Reading a Protein Interface Through Substitutions: A Minibinder on a DUF2000 Domain

The site in these notes poses a mixed chemical problem. Part of it is greasy, built from proline, isoleucine and leucine side chains that a binder should cover with side chains of its own. Around that patch stand several lysines and an arginine, which invite acidic partners, but also a glutamate, which does not. Exposed loops add backbone groups that want hydrogen bonds. A good binder has to satisfy all of these at once, with each side chain in a suitable place.

The target is the DUF2000 domain-containing protein from Paenibacillus durus. The binder is a minibinder of 72 residues. Nothing here was measured in a laboratory: the structures are computed, and each effect is called from a prediction model's own judgment of the interface.

Target sequence: MKVAIVIDKELPIGFAANTAAVLGVSLGNLASEIIGPDVKDADERIHRGITSKSIPILGGTKEQLKIIREKLNGEEFADLIFVDFSQIAQKSLDYATYTHKLQQTPGEDIEYLGCALYGPEKKIKHLTGSIGLLR
Starting binder sequence: NIEELKKLAKETFEKIEYLVANGKIQEAIDLMEAFFIYHYNQVDEDTEEGSKLSFYVDNRLQFLIAYYSEQQ

Predicted starting complex, target first:
């Protein structure tokens, strides 16, 4: 099982960081096995568990993100857990506005800023193996 | 082979360090990117050793690429 997050490489660092954080929150809820146990420091203070798996942040193009997201609709990738984050999501001031705008938008017209993937490593590598780390 | 990947990772990070020390920052970045693509596609994260190596390599490369790319 492998995790990867693809982010639009043209995003300013603040937008890229926010996009990755939003995707990580949803992915952690959908696949809680990624999260390791709580840890004690030398003073016996408790630090909440974080990822136990590598989470490479890959810098893709808008075109690569769209291709990946369209492939995820197919039965070949039905065993993957994934989360998308769109320009509509980023620009919406609240969840109700996000919901309404998305409902009015054909899937082919959605512009993606990021996608988080979790699943069999061969399938994750197939979708993302040509994409380098975000700079 | 995990032992070959471990050896390659060690040698690659040593070469990156050498390139940086000699002011060849863009060559170091190019090597980091090439090695990331290779390692990402070769490592088997379904094994304990592969998972540990992937965790180490990915985290270190993510730091180094971000750090040195800002200097260019």
């Amino acid at each position: 099982m492998k995790v990867a997050i693809v982010i639009d490489k043209e995003l300013p660092i603040g937008f890229a960081a926010n996009t990755a954080a939003v995707l990580g929150v949803s992915l952690g809820n959908l696949a809680s096995e990624i999260i390791g146990p709580d840890v004690k420091d030398a003073d016996e203070r408790i630090h909440r568990g974080i990822t136990s798996k590598s989470i490479p942040i890959l810098g893709g193009t808008k075109e690569q993100l769209k291709i990946i997201r369209e492939k995820l609709n197919g039965e070949e990738f039905a065993d993957l857990i994934f989360v998308d984050f769109s320009q509509i999501a980023q620009k919406s001031l609240d969840y109700a506005t996000y919901t309404h705008k998305l409902q009015q938008t054909p899937g082919e017209d959605i512009e993606y800023l990021g996608c988080a993937l979790y699943g069999p490593e061969k399938k994750i590598k197939h979708l993302t193996g040509s994409i380098g780390l975000l700079r | 082979n995990i032992e070959e990947l471990k050896k390659l990772a060690k040698e690659t990070f040593e070469k990156i360090e050498y390139l940086v020390a000699n002011g060849k920052i863009q060559e170091a970045i190019d090597l980091m990117e090439a090695f990331f693509i290779y390692h990402y596609n070769q490592v088997d994260e379904d094994t304990e050793e592969g998972s540990k190596l992937s965790f180490y390599v990915d985290n270190r490369l993510q730091f180094l690429i971000a750090y040195y790319s800002e200097q260019q």

In the starting model, helix 2 of the binder lies over the greasy patch. F36 packs against target P56, L58, G132 and L133, and Y40 sits nearby against K2, P56, K125, T128 and G129. The loop after helix 2 carries acids toward target K2 and the N-terminus, and helix 3 reaches target S54, I57, L133 and R135. Each trial below changes one or two residues of the parent sequence, the best design so far.

Trial 1 combines F36H + Y40D. Both residues are on helix 2: F36 covers P56, L58, G132 and L133 of the target, while Y40 packs on K2, P56, K125, T128 and G129 and hydrogen-bonds to T128. Binding after F36H + Y40D is predicted to be much weaker, so the parent sequence stands. The model no longer places either new side chain reliably. A likely reason is that a small, charged aspartate cannot replace the broad contact of a tyrosine, though the pair does not separate the two effects.

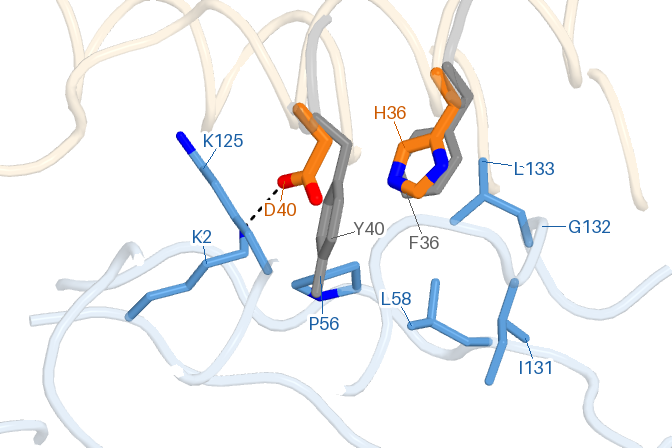
F36H + Y40D beside target residues P56, L58, K125 and L133, with the old side chains in gray, the new ones in orange and the target in blue. These views use one predicted model apiece and draw its polar contacts as dashes; the text goes by what most predictions agree on, which may be fewer bonds.

Trial 2 makes E45Y + F55L. E45, in the loop, forms a salt bridge with target K2 and a backbone hydrogen bond to E121; F55, on helix 3, packs on target S52, K53 and S54. Owing to E45Y + F55L, the predicted complex weakens greatly, and neither substitution is kept. The new contacts cannot be read with confidence. Tyrosine has no negative charge to offer K2, which probably contributes, but the smaller leucine at 55 may matter too.

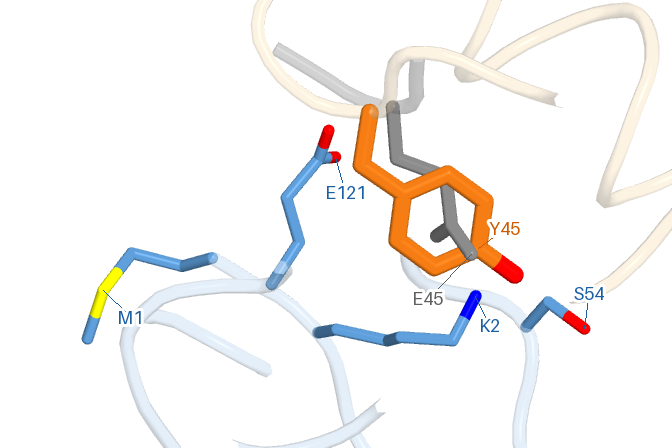
E45Y near target residues M1, K2, S54 and E121.

Trial 3 pairs Y40L + E45Q. The tyrosine has the packing and T128 hydrogen bond already described, and the glutamate has its salt bridge to K2. In silico, Y40L + E45Q should lower affinity for the target by a large margin, and the parent sequence is unchanged. The variant's own contacts are too uncertain to interpret. Leucine is greasy but lacks the ring and hydroxyl of tyrosine, and glutamine lacks the charge of glutamate; either loss could plausibly hurt.

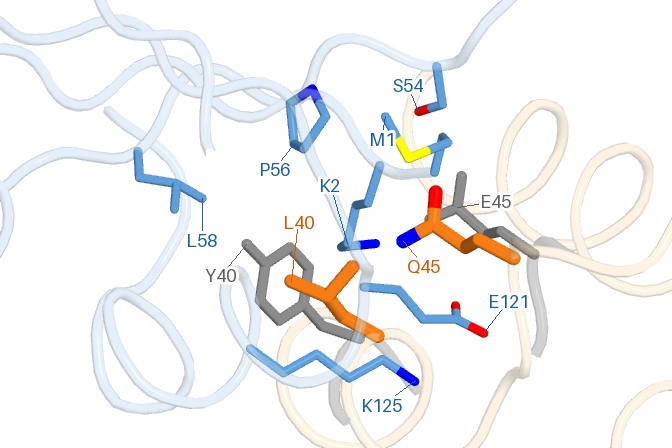
Y40L + E45Q laid onto the earlier design's pose, near target residues K2, P56, L58, E121 and K125.

Trial 4 is a single substitution, Y40A, which trims the tyrosine to a methyl group and so tests its contacts with K2, P56, K125, T128 and G129 alone. Binding after Y40A is much weaker in the prediction, and Y40 stays. No trustworthy placement of the alanine emerges. Because nothing else changes, this loss belongs to position 40: the likely cause is that alanine is too small to fill the space and has no hydroxyl for T128.

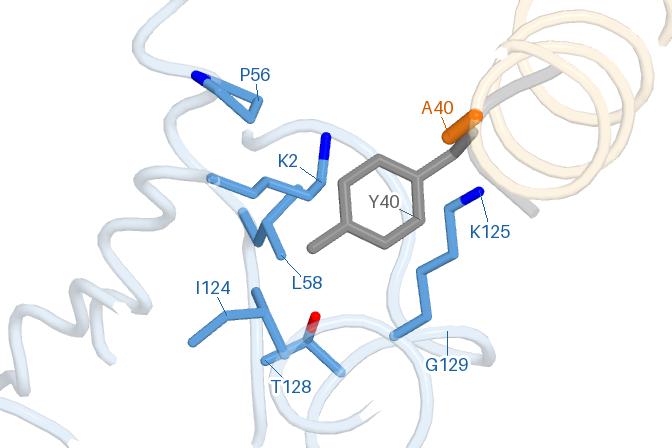
Y40A near target residues K2, P56, K125, T128 and G129.

Trial 5 brings E33Q + Y40I. E33, near the start of helix 2, forms a salt bridge with target R135, and Y40 plays the role just tested. Owing to E33Q + Y40I, the modelled complex weakens severely; both original residues are retained. The model is unsure where the new side chains go. Isoleucine restores some greasy bulk but not the aromatic ring or hydroxyl, and glutamine cannot form the salt bridge, so two plausible losses overlap.

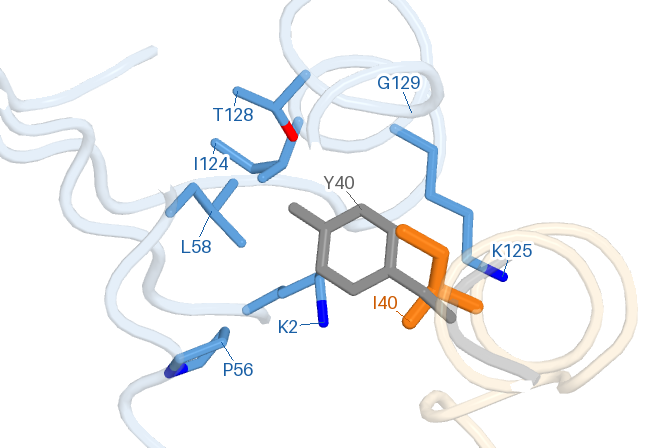
Y40I near target residues K2, P56, L58, K125 and T128.

Trial 6 moves to helix 3 with L61E + I65L. L61 only grazes target L133, whereas I65 packs on both L133 and R135. In silico, L61E + I65L should lower affinity for the target, a plain loss but not as large as the preceding one. The parent sequence goes on as it was. The new contacts are not resolved. Placing a charged glutamate close to a leucine is a reasonable suspect, since I65L keeps a greasy side chain of similar size, but the trial does not prove it.

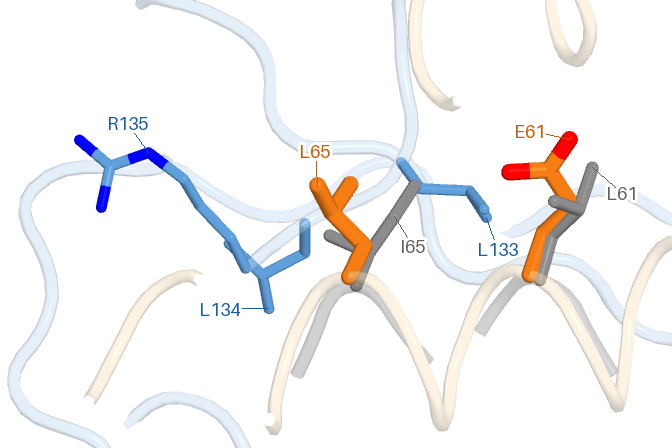
L61E + I65L near target residues L133, L134 and R135.

Trial 7 makes F36H + E49D. F36 covers P56, L58, G132 and L133; E49, on helix 3, has no steady contact with the target. Binding after F36H + E49D is predicted to be about the same, so the parent sequence is not replaced. H36 keeps its packing on G132 and L133, gives up P56 and L58, and gains a side-chain hydrogen bond to the backbone of I131. That new polar contact may offset the lost greasy ones. D49, like the residue before it, touches nothing steadily.

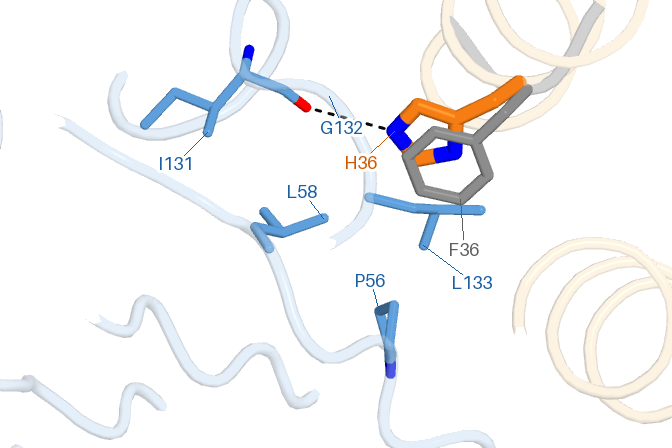
F36H near target residues P56, L58, I131, G132 and L133.

Trial 8 joins Y40H + E45W. Y40 offers its ring and its T128 hydrogen bond, and E45 its salt bridge to K2 and backbone hydrogen bond to E121. Owing to Y40H + E45W, the predicted complex weakens drastically, and the parent sequence keeps both residues. The model cannot settle the new side chains. Histidine is aromatic but smaller than tyrosine, and tryptophan brings bulk without negative charge; which of the two does the damage is left open.

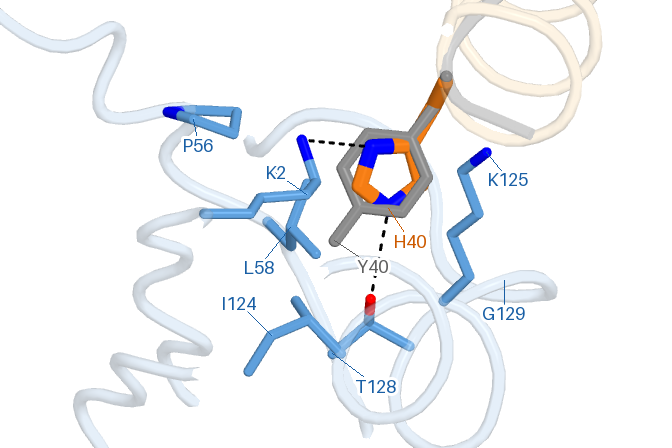
Y40H near target residues K2, P56, L58, K125 and T128.

Trial 9 is the single substitution E33D. The glutamate holds a salt bridge with target R135, and aspartate carries the same charge on a shorter side chain. In silico, E33D should raise affinity for the target, and D33 enters the parent sequence. The salt bridge to R135 is still present, so the list of contacts does not explain the gain. The shorter acid may simply suit the spacing better, but that is a guess.

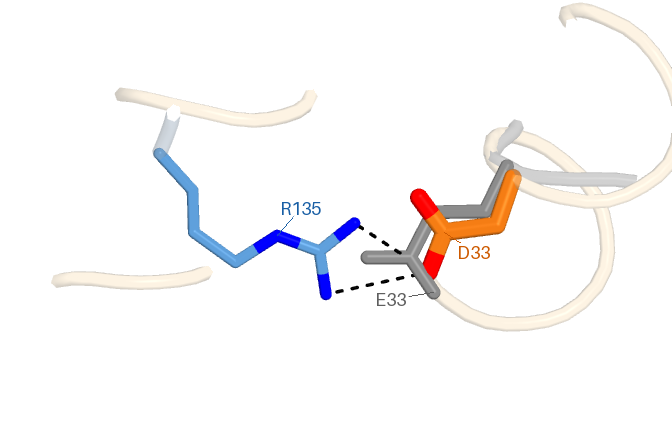
E33D near target residue R135.

Trial 10 adds S51N + D58N, both on helix 3. S51 has no steady target contact; D58 packs on S54 and hydrogen-bonds to it. Binding after S51N + D58N is predicted to be stronger, and both asparagines are carried forward. The N51 side chain now hydrogen-bonds to the backbone of S52 and to K53, while N58 keeps its hydrogen bond to S54 without the packing. Elsewhere, the backbones of Y40, N41 and E45 gain hydrogen bonds to K2, K125 and K53, and that of V43 loses one to K125. The new contacts of N51 probably help, although the share due to N58 is unknown.

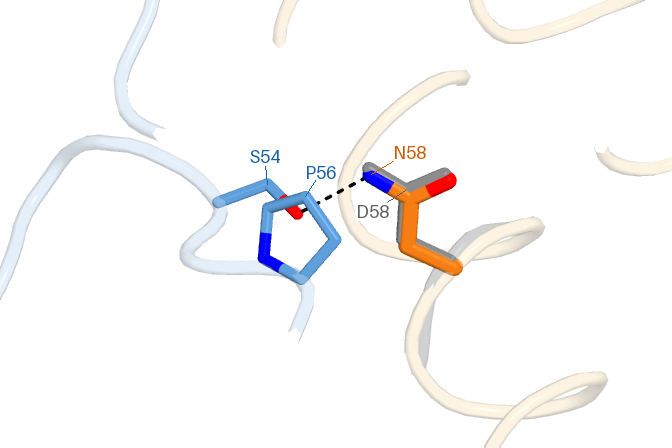
D58N near target residues S54 and P56.

Trial 11 pairs D33E + F36H, restoring the original glutamate at 33. D33 holds the salt bridge with R135, and F36 has its usual packing on P56, L58, G132 and L133. Owing to D33E + F36H, the complex is expected to weaken, so D33 and F36 remain. E33 still bridges to R135, and H36 again trades P56 and L58 for a hydrogen bond to the backbone of I131. Y40 gains packing on L58 and V43 a backbone hydrogen bond to K125, but Q62 loses its packing on L133. The loss fits the earlier advantage of D33 over E33, yet histidine may contribute.

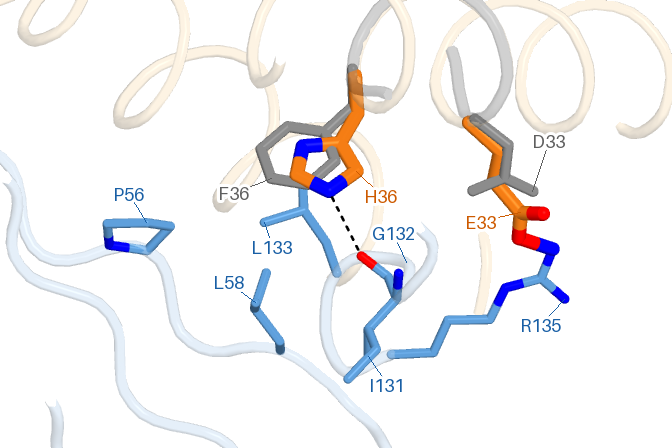
D33E + F36H near target residues P56, L58, I131, L133 and R135.

Trial 12 makes I37V + D46N. I37, on helix 2, packs on target S130 and I131. D46, in the loop, hydrogen-bonds through its side chain to the backbone of M1 and through its own backbone to E121, whose like charge lies close by. In silico, I37V + D46N should lower affinity for the target, and the parent sequence is kept. N46 retains both hydrogen bonds and sheds the like charge, while V37 loses the packing and only grazes G129. The contacts therefore point to the smaller valine, without isolating it.

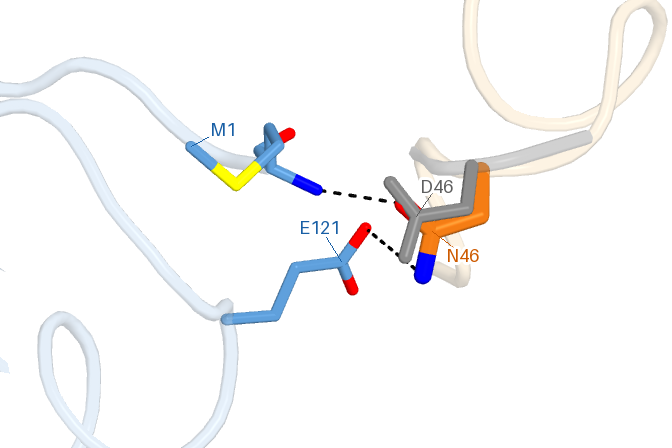
D46N near target residues M1 and E121.

Trial 13 combines F36A + E45N. F36 packs on four target residues, and E45 in the current parent sequence bridges to both K2 and K53, with backbone hydrogen bonds to K53 and E121. Binding after F36A + E45N is much weaker by prediction, and neither change is adopted. A36 reaches only L133. N45 loses both salt bridges, keeps the backbone bond to E121, and adds a side-chain hydrogen bond and packing there. Y40 gains L58, but I37 loses S130 and N51 loses its bond to K53. Lost greasy surface and lost charge are both likely causes.

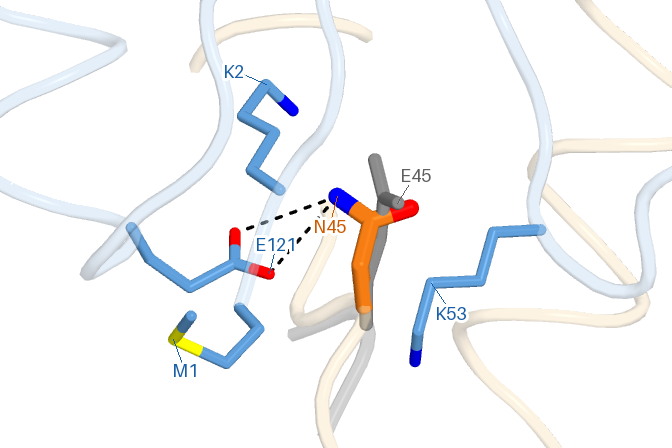
E45N near target residues M1, K2, K53 and E121.

Trial 14 is T12S, on helix 1, where the threonine has no steady contact with the target. In the model, the complex stays about as strong as before owing to T12S, and threonine is kept. S12 also makes no steady contact. A small change between two hydroxyl side chains away from the interface would be expected to matter little.

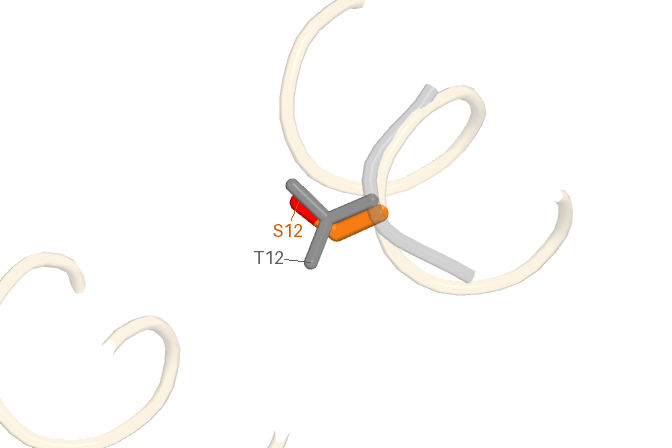
T12S on helix 1, with no target residue close enough to be drawn.

Trial 15 makes S69T + E70K near the end of helix 3. S69 packs on target R135, and E70 has no steady target contact. In silico, S69T + E70K should raise affinity for the target, and both substitutions join the parent sequence. T69 still packs on R135, and K70 still touches nothing steadily. The contacts do not account for the gain, nor do they show which substitution brings it.

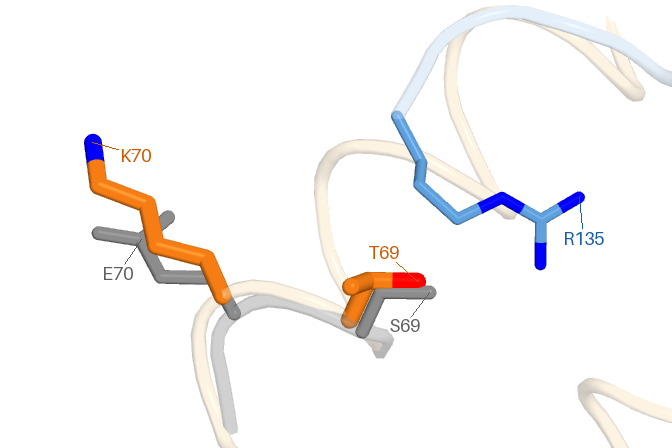
S69T + E70K near target residue R135.

Trial 16 pairs N41P + Q62W. N41, on helix 2, packs on G129, hydrogen-bonds through its side chain to that residue's backbone, and through its own backbone to K125. Q62, on helix 3, packs on I57 and L133 and hydrogen-bonds through its side chain to the backbones of I57 and L134. Binding after N41P + Q62W is predicted to be far weaker, so N41 and Q62 stay. The new side chains have no dependable placement. Neither proline nor tryptophan can reproduce the side-chain amide it replaces, which is a probable reason, though the two losses cannot be told apart.

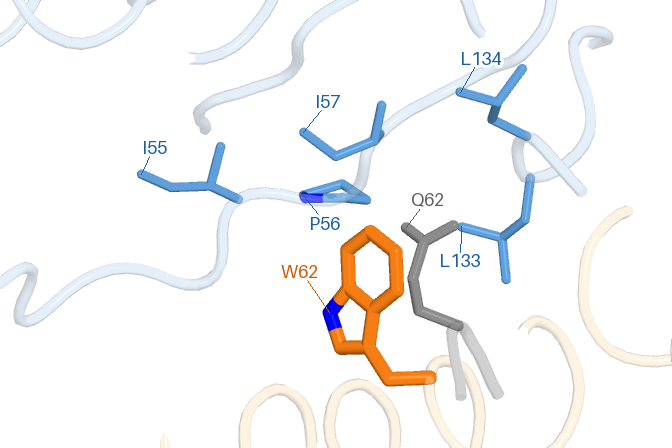
Q62W laid onto the earlier design's pose, near target residues P56, I57, L133 and L134.

The best design overall is the parent sequence as it stood after trial 15, carrying E33D, S51N, D58N, S69T and E70K. Its predicted binding is far stronger than that of the starting design.

Final binder sequence: NIEELKKLAKETFEKIEYLVANGKIQEAIDLMDAFFIYHYNQVDEDTEEGNKLSFYVNNRLQFLIAYYTKQQ

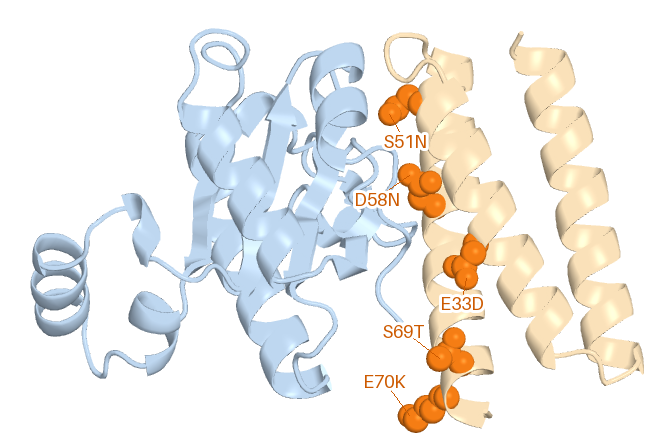
The whole final complex, with the target in pale blue, the binder in pale orange and the side chains that differ from the start as orange spheres.

What does this target want from a binder? The predictions favor a tyrosine at position 40 above all. Alanine alone costs a great deal there, and aspartate, leucine, isoleucine and histidine all appear in much weaker pairs, so neither grease nor a ring alone has been seen to suffice. Position 36 favors a side chain large enough to cover G132 and L133: phenylalanine is the safe choice, histidine is tolerated in one pairing, and alanine appears only in a poor one.

Opposite the basic residues, the predictions favor acids. Aspartate at 33 does better than glutamate against R135, and glutamate at 45 faces K2 and K53; all four uncharged replacements at 45 come in much weaker pairs, though never alone. Asparagine at 41 and glutamine at 62 are best kept for their hydrogen bonds to loop and strand backbone, and isoleucine at 37 for its packing, with the caution that these positions were tested only in pairs. Asparagines at 51 and 58 are favored together, as are threonine at 69 and lysine at 70.

The things to avoid are shrinking Y40, removing the negative charge at 45, and, more tentatively, putting a charge at 61 beside L133. All of this is advice about what the model prefers, and whether any of these designs binds remains unknown.